User: A glutamate on a helix of a Dabb family protein from Oceanospirillaceae faces several arginines of this antibody Fv. What holds the pair together?

Target: MLQHYITLKFKEGTPEAHRDEFCRRMLALQESIDEVKEIQIGRDIVNEARSWHLLIKLVVADIDSLKRYQAHPEHQALIAFNGPYVDVIGVVDFNNFI

Starting Fv: VH: QVQLKESGPGLVAPSQSLSITCTVSGFSPTSPRDHWVRQPPGKGLEWLGVIFDNGNTLYNSALMSRVSISKDNSKSQVFLKMKSLQTDDTAMYYCARRLVGEDGTTHGLQYWGQGTSVTVSS VL: QAVVTQESALTTSPGETVTLTCRSSTGAIMDYHQPNWVQEKPDHLFTGLIGGTSNRSPGVPARFSGSLIGDKAALTITGAQTEDEAIYFCALLYAADRVFGGGTKLTVL

The two are predicted to dock like this:
Amino acid sequence: MLQHYITLKFKEGTPEAHRDEFCRRMLALQESIDEVKEIQIGRDIVNEARSWHLLIKLVVADIDSLKRYQAHPEHQALIAFNGPYVDVIGVVDFNNFI
Amino acid sequence: QVQLKESGPGLVAPSQSLSITCTVSGFSPTSPRDHWVRQPPGKGLEWLGVIFDNGNTLYNSALMSRVSISKDNSKSQVFLKMKSLQTDDTAMYYCARRLVGEDGTTHGLQYWGQGTSVTVSS
Amino acid sequence: QAVVTQESALTTSPGETVTLTCRSSTGAIMDYHQPNWVQEKPDHLFTGLIGGTSNRSPGVPARFSGSLIGDKAALTITGAQTEDEAIYFCALLYAADRVFGGGTKLTVL
Repeated sequence: MLQHYITLKFKEGTPEAHRDEFCRRMLALQESIDEVKEIQIGRDIVNEARSWHLLIKLVVADIDSLKRYQAHPEHQALIAFNGPYVDVIGVVDFNNFI
Repeated sequence: QVQLKESGPGLVAPSQSLSITCTVSGFSPTSPRDHWVRQPPGKGLEWLGVIFDNGNTLYNSALMSRVSISKDNSKSQVFLKMKSLQTDDTAMYYCARRLVGEDGTTHGLQYWGQGTSVTVSS
Repeated sequence: QAVVTQESALTTSPGETVTLTCRSSTGAIMDYHQPNWVQEKPDHLFTGLIGGTSNRSPGVPARFSGSLIGDKAALTITGAQTEDEAIYFCALLYAADRVFGGGTKLTVL
């Protein structure tokens, strides 16, 4: 299984309601996109200058599945919904934890 | 072969809370997703929410301030809690299980319980 | 709020092919709306027939098939049986909300 981990930081002043709706829609991709095996979302609680706001775990079968996921219309719609509020995104892709 | 059975209070007074237990038996070979759905008398179905295998939940956006779904995997039970009940919350309440195949094939809400009747009345 | 619309009632005869439809107020139904078809028989007996547009659940008779036709989702019963007399609901996923249609009562005479 391929582990697709995303770190996300929202722009300053992003409403809490938007952040909550993004998390709802992100979790719902488990229902709308067959390639998605699992999604988990962690919200940061420490809030330091170097802190991200969210950590998102997404599990897919392989790299080809990741590419189909990324091209999927519901993923693209989520990107369009969230994009105006995104400051920074980080990504790590791997098969196994060490 | 999966079987679901709801157990609830039957009668609830207005403004009180509702708790319903769904007991699941039988084999579930993949990551199950358990939904709650209700049907008011003489009306259609209303989706309340879902709990995923990992414990994450999604709720009907119109009801999410009042709805909570949880589970206890050791007892094969899924729980619905609703607060601040009113008479229009009177309905049959169902749990339903959706299975996702190991190949990623999604099936419908395949297995349903028999439902439990909840009446909200003083 | 999205509205899911179904025929209120349809009548067919044993052996005939009947198609039930599901329409979205938001436009064309796509696979990512995850069309689901559920059958309700007397005494609140619910069974899931179809998920993911066309994926028949195990044990569902082969005469039931799901598809997208034009802008709608469809449930087709090829060679209807008298035991197929029931109420049929479709459900669609709109981002994070699942919405049921009003149901179609199918009469088999």

Model: Nothing here has been made or tested, so structures and binding effects are all predictions. Numbering is sequential along each chain, and residues not marked heavy or light are the target's.

That glutamate, E31, forms salt bridges with heavy R33, heavy R98 and light R98. Heavy CDR-H2 lies across R24, L27, A28 and Q30 and reaches the strand at E38 and I39, while light D97 pairs with R24.

User: For the first trial, is heavy L58F + light Y32F likely to strengthen binding?

Model: No, it probably weakens it greatly. Heavy L58 rests on R24, L27 and A28, and light Y32 on H72, P73 and E74, but the variant cannot be placed reliably. A ring may crowd the helix, or the lost hydroxyl may matter. The starting design remains the running best.

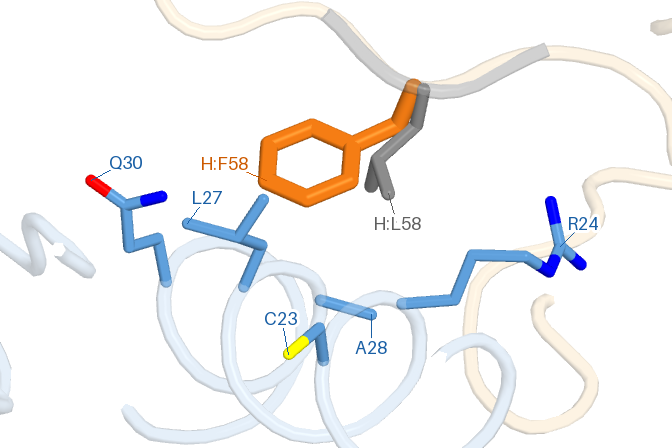
Heavy L58F, laid onto the earlier pose near R24, L27 and A28, with the old side chain gray, the new one orange and the target's residues blue. Dashes in these pictures mark polar contacts in a single prediction; the text counts only contacts that most of the models share.

User: Does heavy R33H lose or gain affinity relative to the running best?

Model: Neither, as predicted. Histidine gives up arginine's salt bridge with E31 and its bond to the Q30 backbone, but hydrogen-bonds to E31 and still touches Q30. Heavy H35 also bonds to E31, perhaps compensating. Arginine stays.

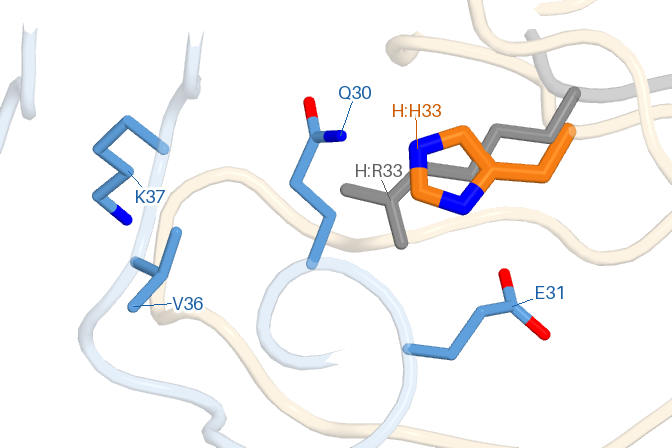
Heavy R33H beside Q30 and E31.

User: Would you expect light Y32G to help this binder engage the target?

Model: Yes, it should help. The tyrosine's packing on H72, P73 and E74 all but disappears, while light Q34 gains a hydrogen bond to the S32 backbone. Removing the ring may let CDR-L1 settle better against the helix. This becomes the running best.

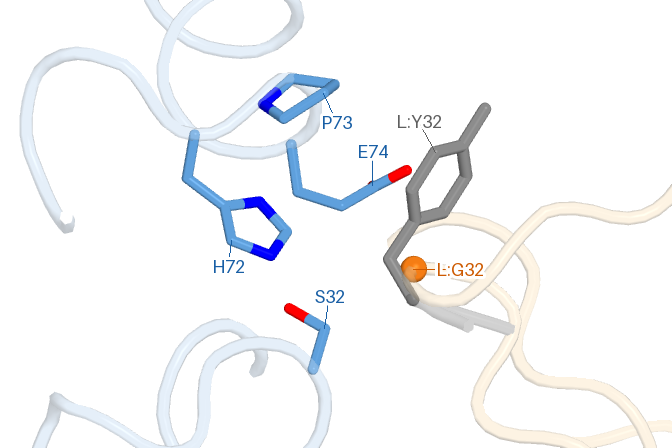
Light Y32G near S32, H72, P73 and E74.

User: Is heavy F52R + heavy T106R likely to strengthen binding?

Model: No, it probably weakens it sharply. Heavy R52 replaces a ring lying on Q30 and E31 with a hydrogen bond and a salt bridge. Heavy R106 turns threonine's hydrogen bond to D34 into a salt bridge and reaches nearby backbone. However, heavy N54 loses E38 and I39, and heavy N56 leaves L27, which may outweigh those gains.

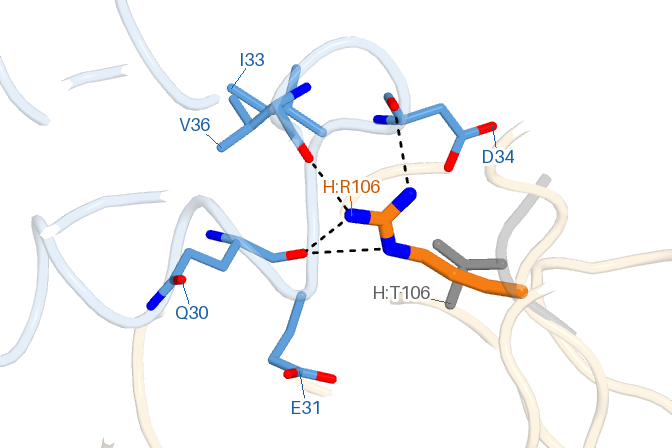
Heavy T106R near Q30, D34 and V36.

User: Does heavy F52Y + heavy L58G lose or gain affinity?

Model: It is predicted to lose a great deal. Tyrosine keeps the packing on Q30 and E31, but glycine abandons R24 and A28. Hydrogen bonds from heavy N54 to E38, heavy N56 to I39 and heavy T106 to D34 also vanish. Emptying heavy position 58 may unseat the loop, though the added hydroxyl could contribute.

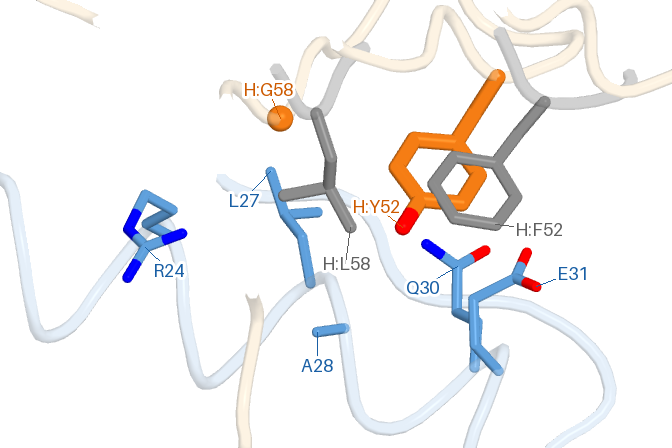
Heavy F52Y + heavy L58G along R24, L27, A28, Q30 and E31.

User: Would you expect light A95L to help engagement?

Model: No, it should hinder it. Leucine lies against R25 just as alanine does, and light Q34 even gains a bond to D34. The contacts don't explain the loss, though the spot may be too tight for leucine.

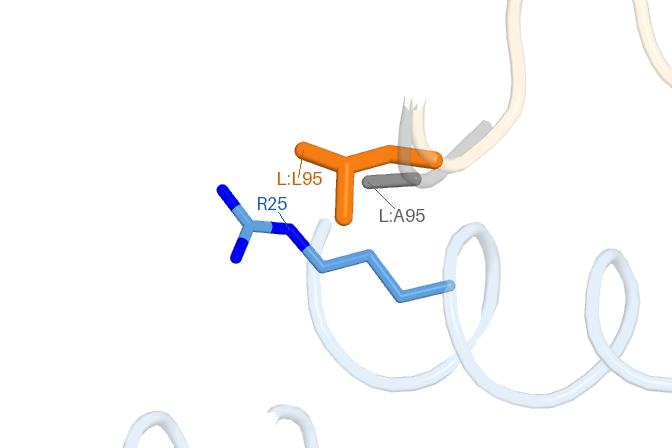
Light A95L beside R25.

User: Is light A95G likely to strengthen binding?

Model: No, it probably weakens it. Glycine loses R25 and only grazes A28. With leucine also worse, alanine's methyl seems the best fit, making contact without bulk.

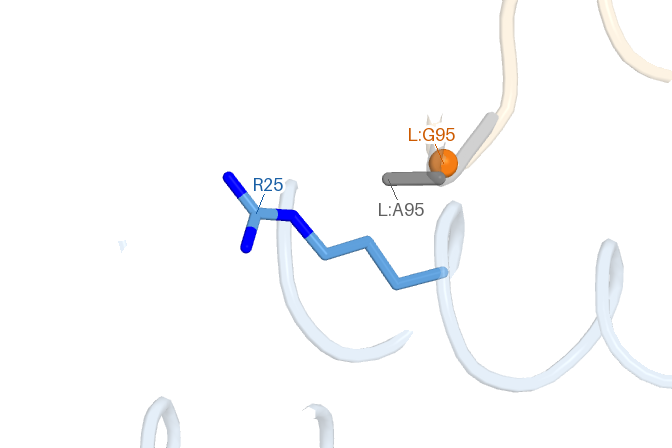
Light A95G beside R25.

User: Does light N55A lose or gain affinity?

Model: Neither, in the prediction. This CDR-L2 asparagine only brushes D34 and alanine makes no lasting contact, so little seems at stake. The edit is not kept.

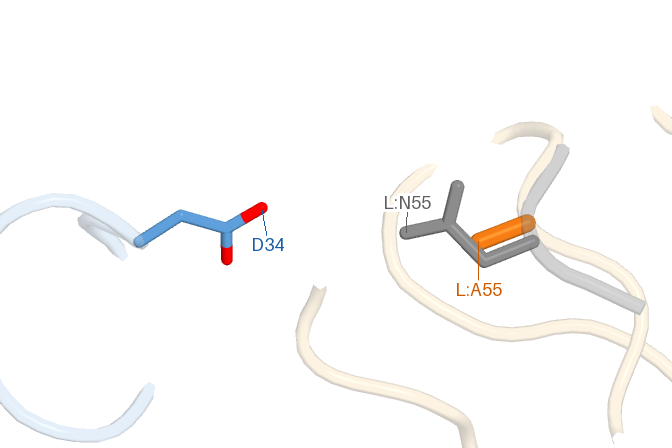
Light N55A near D34.

User: Would you expect heavy D53S to help?

Model: No, engagement seems unaffected in the model. Although this position is in CDR-H2, neither side chain holds a contact with the target. Aspartate stays.

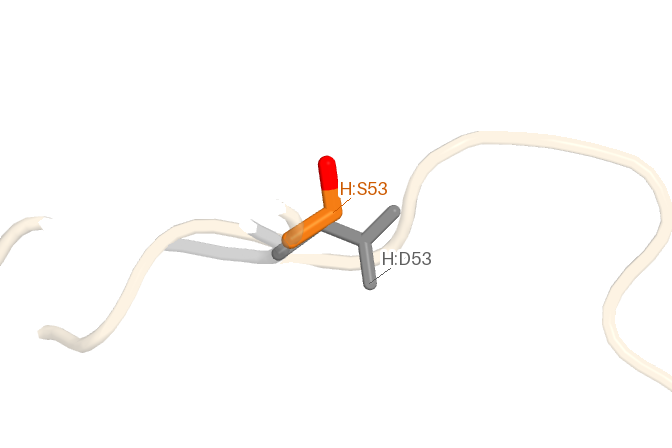
Heavy D53S, with no target residue close enough to draw.

User: Is light L93W likely to strengthen binding?

Model: No, it probably weakens it. Leucine sits against E31 and S32, whereas tryptophan shifts to A28 and E31, and light Q34 loses its contact with E31. The large ring may disturb the fit around the glutamate.

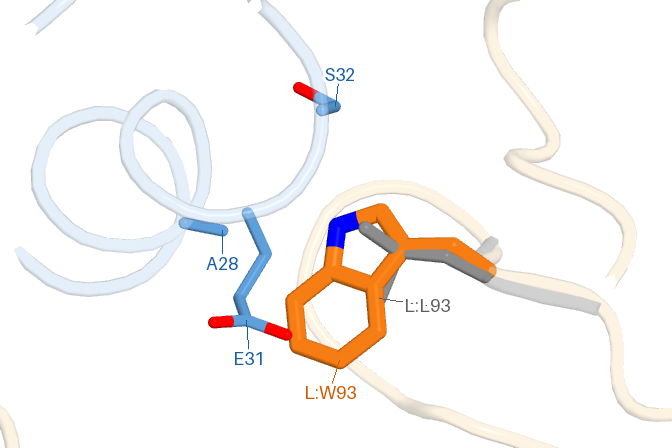
Light L93W near A28, E31 and S32.

User: With light G32 now in place, does heavy R33H lose or gain affinity?

Model: No real change is predicted. A hydrogen bond again replaces the salt bridge to E31, while light Q34 and light L93 lose touch with that residue. Heavy R98 may supply enough countercharge. Arginine stays.

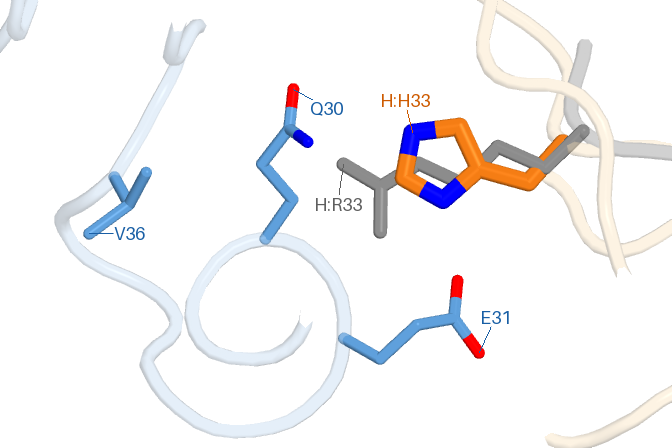
Heavy R33H near Q30, E31 and V36.

User: Would you expect heavy T106R + light A95G to help?

Model: No, predicted engagement is about the same, so neither edit is kept. Glycine again loses R25. Arginine forms a salt bridge with D34 and bonds to the backbone of Q30, I33, D34 and V36. Since light A95G alone is worse, heavy T106R may offset it, which also casts suspicion on heavy F52R in the earlier pair.

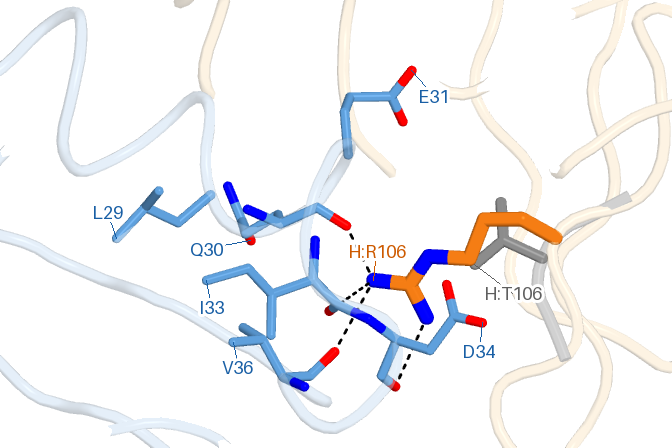
Heavy T106R near Q30, I33, D34 and V36.

User: Is heavy L58V + heavy H107R likely to strengthen binding?

Model: Yes, likely. Valine touches L27 where leucine touched R24 and A28, and a compact hydrophobic group plausibly suits that patch. Neither residue at heavy position 107 holds a target contact, but neighboring heavy T106 adds a backbone hydrogen bond to D34. Neither edit can be credited alone, and both enter the running best.

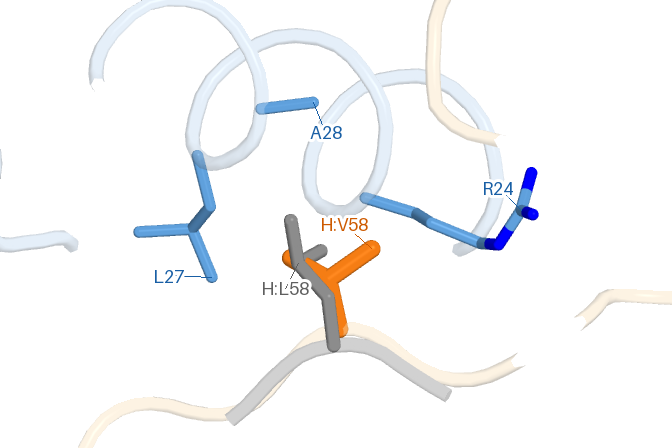
Heavy L58V near R24, L27 and A28.

User: On this new background, does heavy R33H lose or gain affinity?

Model: Again neither, as modelled. Histidine touches Q30 and hydrogen-bonds to E31, and light Q34 loses its E31 contact. A hydrogen-bond donor seems sufficient here even without the salt bridge. Arginine is retained.

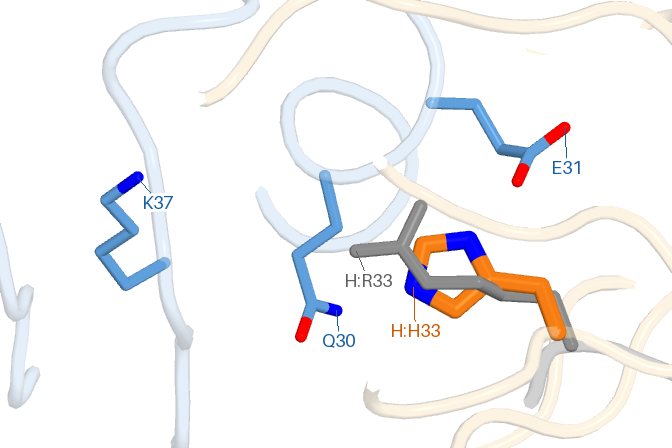
Heavy R33H near Q30, E31 and K37.

User: Would you expect heavy N56S to help?

Model: Yes, it should help. Serine stays against L27 but hydrogen-bonds to Q30 instead of the I39 backbone. Heavy N54 now packs against E38 and Q40, and heavy V58 reaches A28, suggesting that the shorter side chain lets CDR-H2 sit closer. It joins the running best.

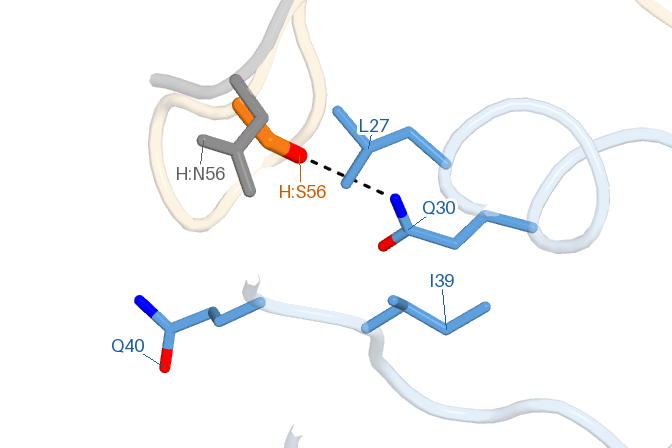
Heavy N56S among L27, Q30, I39 and Q40.

User: Is heavy P32S + light A95G likely to strengthen binding?

Model: No, it probably weakens it. Neither proline nor serine at heavy position 32 holds a target contact, and glycine gives up R25, only skimming A28 and E74. This matches light A95G alone, though serine's share is unknown.

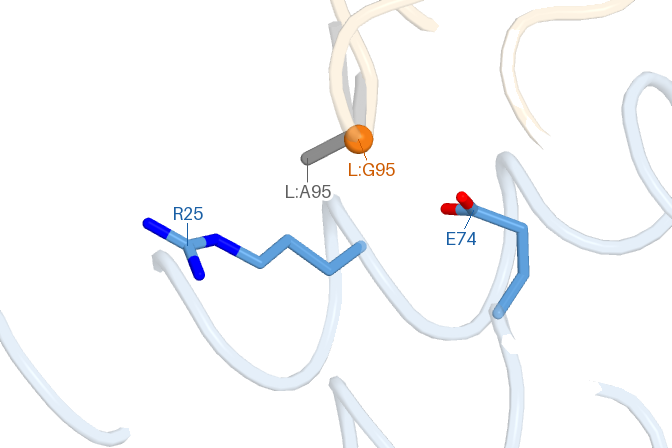
Light A95G near R25 and E74.

User: Which design comes out best, and what does this target want?

Model: The best carries light Y32G + heavy L58V + heavy H107R + heavy N56S. It is predicted to bind far better than the start, with a confidently modelled interface.

Final Fv: VH: QVQLKESGPGLVAPSQSLSITCTVSGFSPTSPRDHWVRQPPGKGLEWLGVIFDNGSTVYNSALMSRVSISKDNSKSQVFLKMKSLQTDDTAMYYCARRLVGEDGTTRGLQYWGQGTSVTVSS VL: QAVVTQESALTTSPGETVTLTCRSSTGAIMDGHQPNWVQEKPDHLFTGLIGGTSNRSPGVPARFSGSLIGDKAALTITGAQTEDEAIYFCALLYAADRVFGGGTKLTVL

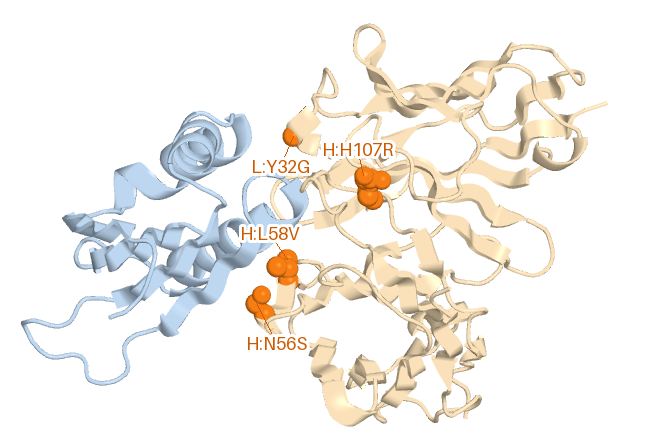
The final complex, with the target pale blue, the binder pale orange and the changed side chains as orange spheres.

The predictions favor surrounding E31 with positive charge and hydrogen-bond donors: heavy R98, heavy H35, and arginine or histidine at heavy 33. Heavy F52 and light L93 supply nonpolar packing beside it.

Along the helix they favor compact side chains: heavy V58 on L27 and A28, heavy S56 bonding to Q30, and light A95 on R25. Glycine at light 32 beats tyrosine, with light Q34 bonding to the S32 backbone. Polar partners hold the edges, with light D97 at R24, heavy N54 at E38 and I39, and heavy T106 at D34.

They disfavor tryptophan at light 93 and either leucine or glycine at light 95. Replacing heavy F52, or putting phenylalanine or glycine at heavy 58, also looks risky, though those edits appear only in pairs. Extra salt bridges seem a poor trade when CDR-H2 loses its hold on the strand.